The target was a bacterial four-helix bundle protein, or possibly one domain of it. Its binding site was a largely helical face, with a strip of nonpolar side chains bordered by charged residues and loops.

Target sequence: MPFLFEKLDVYRKSIDFADSICELTKDFPRGNYYLADQLNRASLSISANIAEGNGRYHKADRANFFRMARGSAFECVPVLEICFRRGLIEKEKSEVLKKTIEEISKMLSGLINKQNINQL

The starting design was a minibinder of 86 residues in three helices: NEEILRQLRDARDFLRRKLRARQQSLADNQAALAAAGGDSEDLKRNIAQDRAMIDIIQRFIAFIDRLIAAVENDDDAEFERLLYSN

Structure prediction before any mutation:
């Protein structure tokens, strides 16, 4: 059952992260929609790829979608840094969001490894 | 069994709360766009974001509902298929 609990945790955390980004970017001053759009798309892609992986019949396909979700998590980091440097996000908030990305990435790595083991 | 169902129901409750909040946000943004005569790129973007979030949350809930049903029906093969297998 640890595998189930890990899946449920990453579902909740990825949705909570995307929700936080959605709310954060609504407060961006006008003229920053390109950055807001990039950040929202990257954060939603984490959740979308996790959801897509759950619907896949083949174990290898599921692991690839989890790898894509992890890639989307990594893509959020440079966009968050740009937002921070432009004063759109406070330093503390940026650090919390980057820590959340790290946590999601570690969870996805665990799920990817377990999918590969189950192939054997 | 009872612990597994509790964990699944807790995750579903969390997602249902997120879903309700996004559905309310969508309704509010749609009303605001209509009041603006359809002339707001900000509101159109917020509506698209709300819809994307709703779709993803609904897919997670649907997956959890299938796991709950498998456990409630004592269908170990379906539970294992959903969680572990292809």
């Amino acid at each position: 059952m640890p595998f189930l609990f890990e899946k449920l945790d990453v579902y909740r955390k990825s949705i909570d992260f995307a929700d936080s980004i959605c709310e954060l970017t609504k407060d961006f001053p006008r003229g920053n929609y390109y950055l807001a759009d990039q950040l929202n798309r990257a954060s939603l892609s984490i959740s979308a790829n996790i959801a897509e992986g759950n619907g896949r019949y083949h174990k290898a396909d599921r692991a690839n979608f989890f790898r894509m979700a992890r890639g989307s998590a990594f893509e959020c980091v440079p966009v968050l840094e740009i937002c921070f440097r432009r004063g759109l996000i406070e330093k503390e908030k940026s650090e919390v969001l980057k820590k959340t990305i790290e946590e999601i990435s570690k969870m996805l790595s665990g799920l990817i490894n377990k999918q590969n083991i189950n192939q054997l | 069994n009872e612990e597994i169902l509790r964990q699944l129901r807790d995750a579903r409750d969390f997602l249902r709360r997120k879903l309700r909040a996004r559905q309310q946000s969508l309704a509010d943004n749609q009303a605001a766009l209509a009041a603006a005569g359809g002339d707001s790129e900000d509101l159109k973007r917020n509506i698209a974001q709300d819809r994307a979030m709703i779709d993803i949350i609904q897919r997670f809930i649907a997956f959890i509902d299938r796991l709950i049903a498998a456990v409630e029906n004592d269908d170990d093969a379906e539970f294992e298929r959903l969680l572990y297998s292809n």

Every structure and binding effect described here was predicted by computation, not measured. Each variant was built on and compared with the baseline, the best design up to that point, and all substitutions were in the binder.

Arg59Phe, in helix 2, scored about level with the starting design. The arginine had formed a salt bridge with target Glu52, whereas the phenylalanine lay against target Arg56. One contact may have offset the other, and Arg59 was retained.

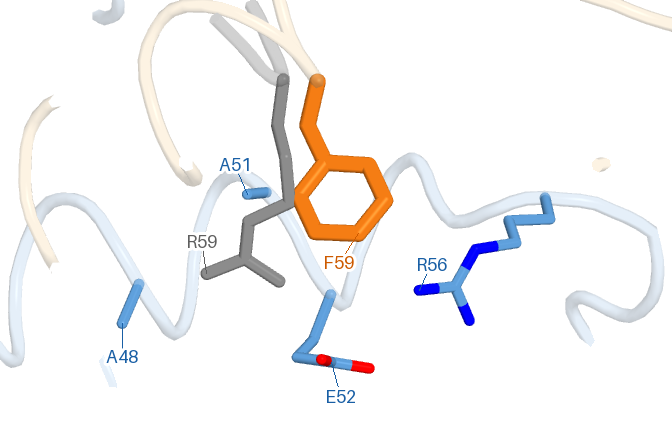
Arg59Phe near target Glu52 and Arg56, with the old side chain in gray, the new one in orange and target residues in blue. Dashes in these pictures mark polar contacts in a single prediction; the description keeps to bonds found in a majority of the models.

Asp42Arg, early in helix 2, was predicted to strengthen binding and entered the baseline. The aspartate had paired with target Arg30 and hydrogen-bonded to target Tyr33. The arginine still rested on that tyrosine but paired with target Asp27. Nearby, binder Glu41, Arg45 and Asn46 gained contacts with target Tyr33, Asp37 and Lys26, respectively, so the benefit may have come from the wider polar network.

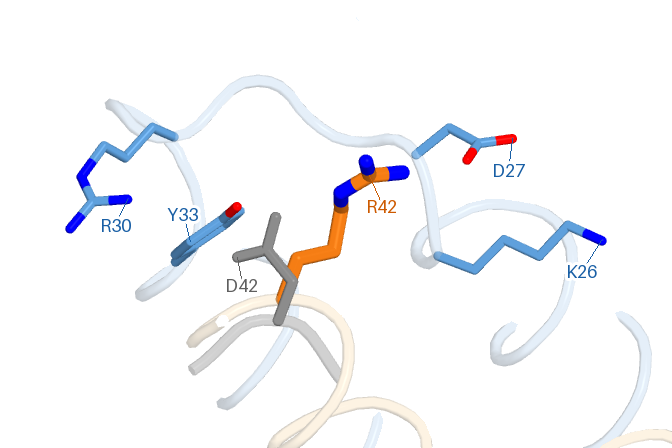
Asp42Arg with target Lys26, Asp27, Arg30 and Tyr33.

Ser85Gly, in the C-terminal tail, scored above the baseline and was carried forward. Neither residue did more than brush the target, but the backbone of binder Arg81 gained a hydrogen bond to target Arg62, and binder Tyr84 reached target Asn118. The flexibility of glycine may have let its neighbors settle.

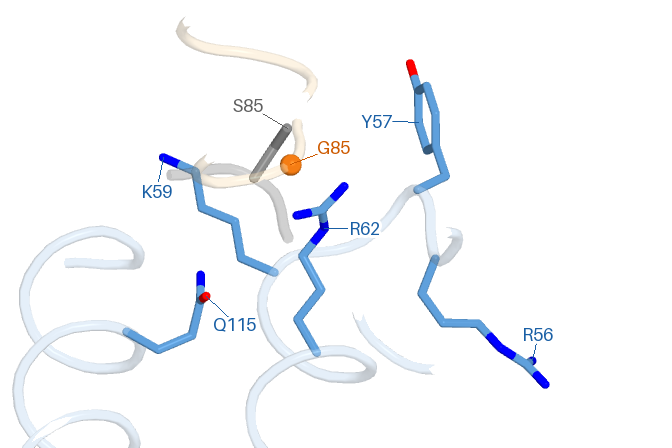
Ser85Gly near target Tyr57, Lys59 and Arg62.

Arg59Glu left predicted binding essentially unchanged and was not kept. The charge reversal removed the salt bridge to target Glu52 and most of the contact with target Ala51, suggesting that this ion pair contributed little.

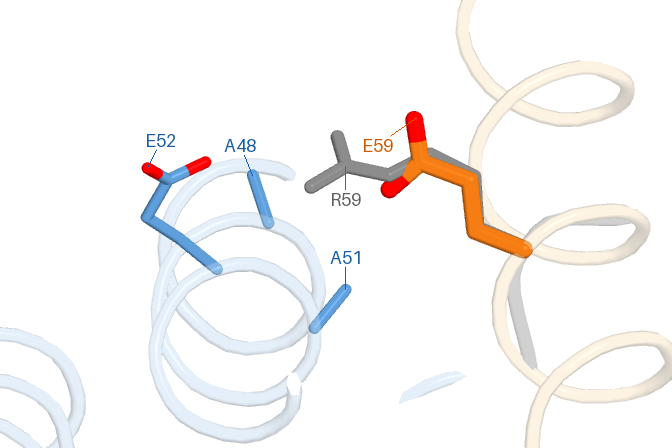
Arg59Glu beside target Ala51 and Glu52.

The variant combining Arg45Asp, Phe60Lys and Tyr84Trp scored far below the baseline. It could not be placed reliably on the target, so its contacts were unknown. Previously, binder Arg45 had paired with target Asp37, Phe60 had nestled among target Tyr11, Ile15, Ser47, Ile50 and Ala51, and binder Tyr84 had touched target Phe3. Repulsion between acids and burial of a lysine were plausible causes, but no substitution was tested alone.

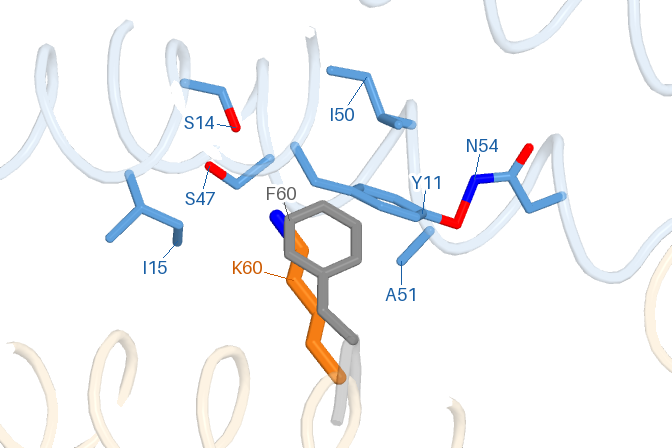
Phe60Lys among target Tyr11, Ile15, Ile50 and Ala51.

Ile64Arg, late in helix 2, was predicted to weaken binding greatly. The arginine still reached target Leu8 and Tyr11, although binder Ala11 and Met53 lost their contacts with target Leu8 and Cys22, respectively. The likely cost was stripping water from a charged group in a nonpolar spot.

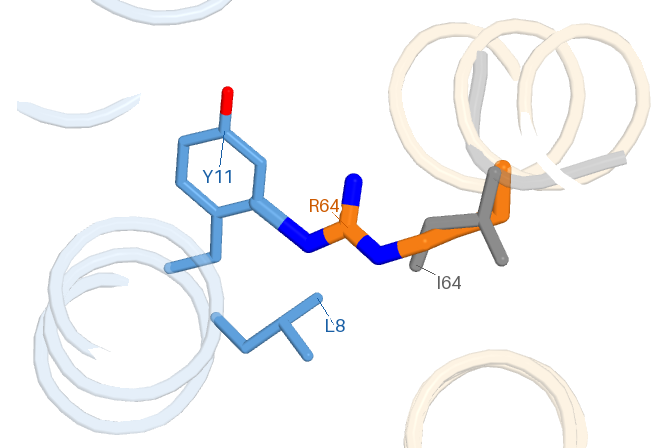
Ile64Arg against target Leu8 and Tyr11.

With Asp10Lys, Leu82Asp and Leu83Gln, the design was predicted to bind worse. Position 10, in helix 1, had hardly engaged the target. In helix 3, position 82 lost its backbone hydrogen bond to target Arg62, while Gln83 kept one to target Lys7 but gave up the leucine's packing against target Phe3 and Leu4. Making both leucines polar may have loosened this end of the interface.

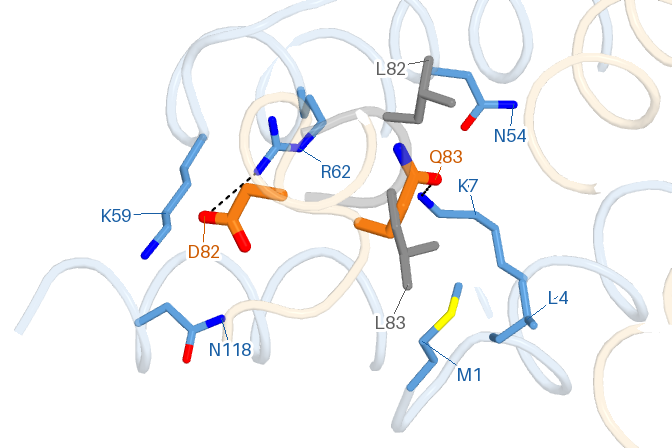
Leu83Gln and Leu82Asp near target Leu4, Lys7 and Arg62.

Ile56Leu, in the middle of helix 2, scored on a par with the baseline and was not adopted. Both isomers covered target Leu44, Ser47 and Ala48, so the location of the side chain's branch appeared unimportant.

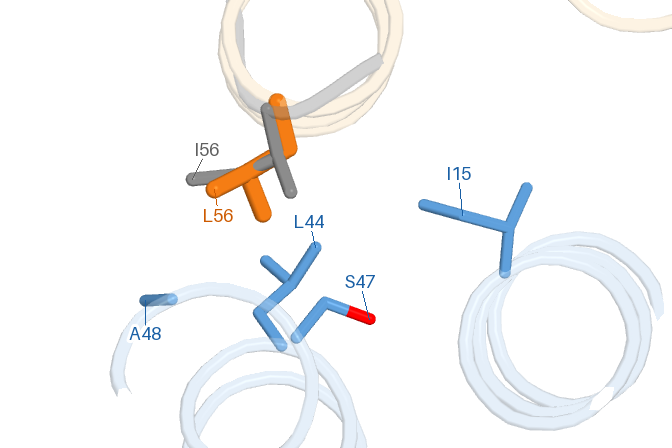
Ile56Leu facing target Leu44, Ser47 and Ala48.

Ile56Val also made no appreciable difference to predicted binding. Valine reached the same target residues despite being one carbon smaller, and Ile56 stayed in the baseline.

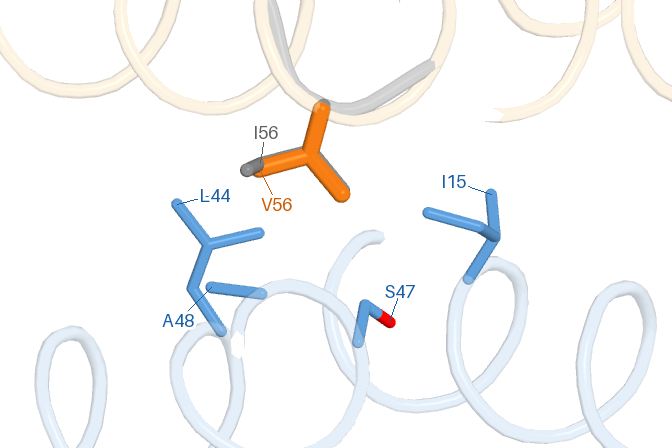
Ile56Val with target Leu44, Ser47 and Ala48.

Asn86Val, at the C-terminus, was predicted to bind about as well as the baseline and was set aside. Valine preserved the packing and backbone hydrogen bond with target Tyr57 and added a backbone bond to target Lys59. Reliance on main-chain atoms may explain why the side chain mattered little.

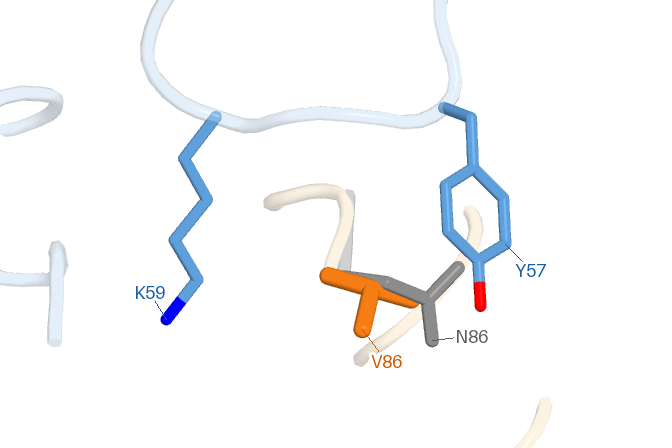
Asn86Val alongside target Tyr57 and Lys59.

Together, Lys18Arg, Arg42Asp and Phe60His scored below the baseline. In helix 1, Arg18 maintained the lysine's salt bridges to target Asp16 and Asp19. Asp42 paired again with target Arg30, undoing an earlier favorable substitution. His60 hydrogen-bonded to the backbone of target Ser47 but lost contact with target Ile15. The reversion, the more polar ring in a nonpolar pocket, or both could have been responsible.

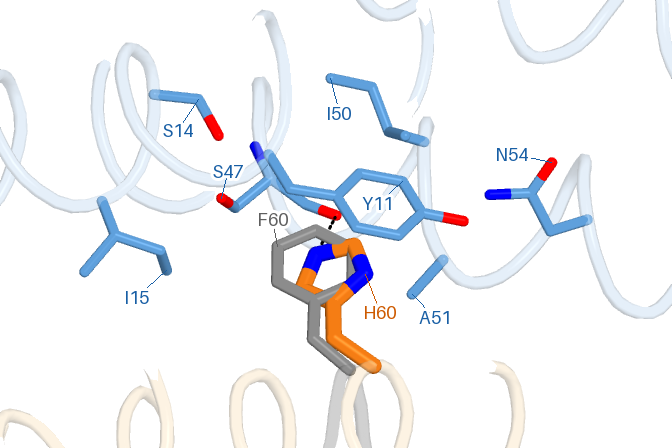
Phe60His among target Tyr11, Ile15, Ser47 and Ala51.

Ile64Met scored about the same as the baseline, which kept its isoleucine. Methionine also lay against target Leu8 and Tyr11. Set beside the arginine result, this suggested that the position accepted a different shape provided it remained nonpolar.

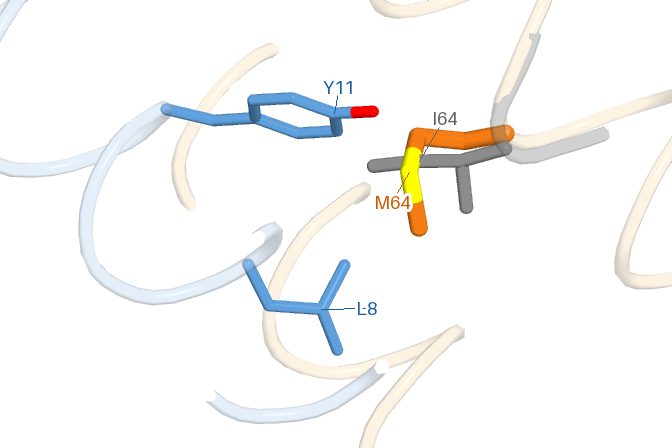
Ile64Met against target Leu8 and Tyr11.

The combination of Gln49Arg, Leu83Val and Tyr84Gly was predicted to weaken binding. Arg49 retained the glutamine's contacts with target Cys22 and Asn40. Val83 still touched target Leu4, but neither it nor Gly84 reached target Phe3, and the tyrosine's contacts with target Gln115 and Asn118 disappeared. Reduced packing by helix 3 was a likely explanation, though the substitutions were not separated.

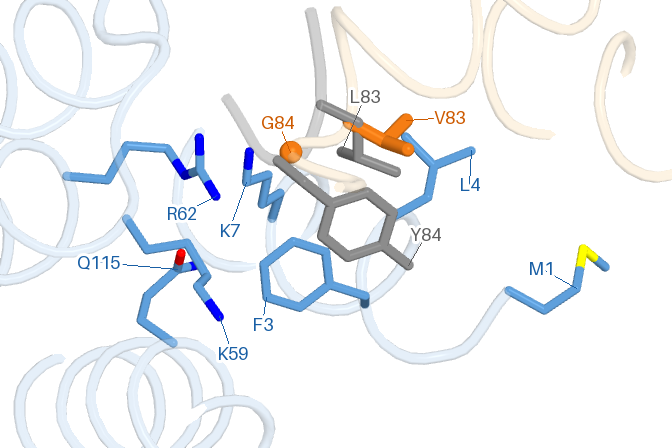
Leu83Val and Tyr84Gly near target Phe3, Leu4, Lys7 and Arg62.

A variant carrying Gln49Val, Met53Leu and Phe60Leu, all in helix 2, was predicted to bind better and became the baseline. Val49 stayed on target Cys22 and Asn40. Leu53 held target Ala18, Asp19 and Leu44 but no longer Cys22, and Leu60 held target Tyr11, Ile15 and Ala51 but no longer Ser47 or Ile50. Binder Arg22 gained a hydrogen bond to the backbone of target Asp19. These contacts did not clearly explain the gain, although the compact aliphatic side chains may jointly have seated the helix better.

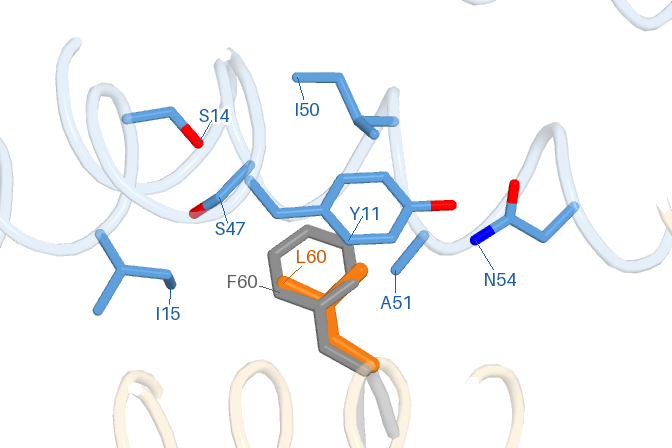
Phe60Leu among target Tyr11, Ile15 and Ala51.

Glu3Arg, at the start of helix 1, was neutral for predicted binding and was not retained. Either side chain only grazed target Phe5, consistent with a peripheral position where charge had little influence.

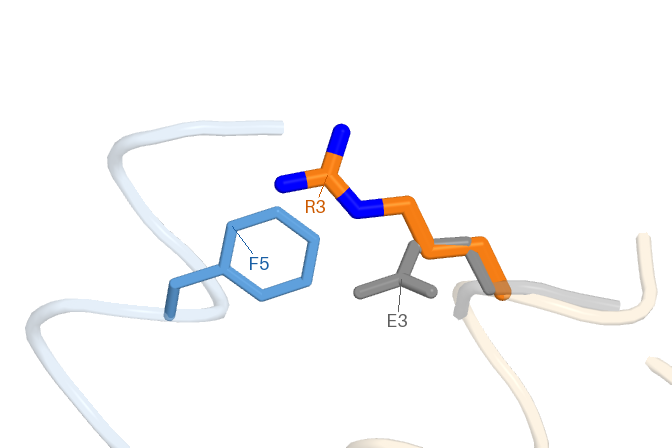
Glu3Arg near target Phe5.

Introducing Ile56Thr, Ile57Lys and Leu82Gly gave a variant predicted to bind much worse. Thr56 kept target Ser47 but lost target Leu44 and Ala48, and Gly82 lacked the leucine's backbone bond to target Arg62. Lys57 remained against target Ile15 and paired with target Asp19, while binder Lys18 lost its own bridge to that aspartate. The new ion pair may thus have merely displaced an existing one while bringing charge onto the nonpolar strip, but the share of each substitution was unresolved.

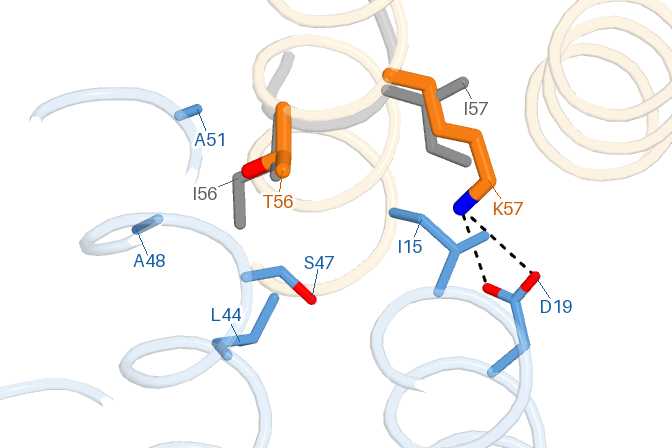
Ile56Thr and Ile57Lys with target Ile15, Asp19, Leu44 and Ser47.

The best design overall carried Asp42Arg, Gln49Val, Met53Leu, Phe60Leu and Ser85Gly. It scored far above the starting design, and its interface was modelled with confidence.

Final sequence: NEEILRQLRDARDFLRRKLRARQQSLADNQAALAAAGGDSERLKRNIAVDRALIDIIQRLIAFIDRLIAAVENDDDAEFERLLYGN

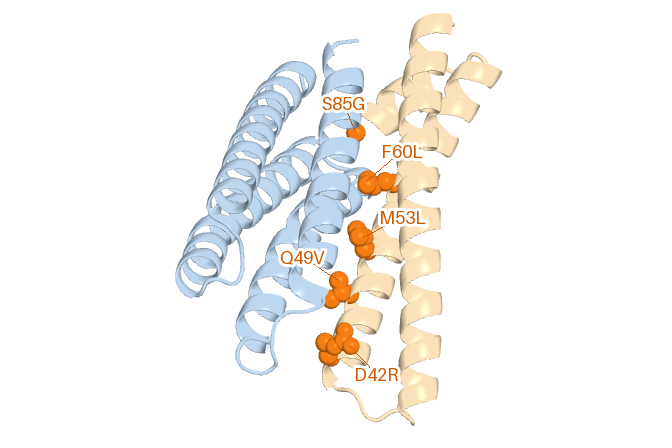
The final complex, with the target in pale blue, the binder in pale orange and side chains that differ from the start as orange spheres.

Overall, the predictions favored a nonpolar face on binder helix 2, formed by Val49, Leu53, Ile56, Ile57, Leu60 and Ile64, over the target strip containing Leu8, Tyr11, Ile15, Cys22 and Leu44. Leucine or valine served equally at position 56, as did methionine at 64, and position 60 did not require an aromatic ring. At the binder's C-terminal end, they favored bulky Leu83 and Tyr84 over target Phe3, followed by glycine. Along the edge, the preferred design set basic residues against target acids: binder Lys18 and Arg22 by target Asp16, Asp19 and Glu23, and binder Arg42 and Arg45 by target Asp27 and Asp37. Binder positions 3, 59 and 86 tolerated the substitutions tried.

The clearest thing to avoid was arginine at binder position 64. On the less direct evidence of combined substitutions, the predictions also disfavored polar or charged side chains at 56, 57 and 60, and smaller or more polar ones at 82 to 84.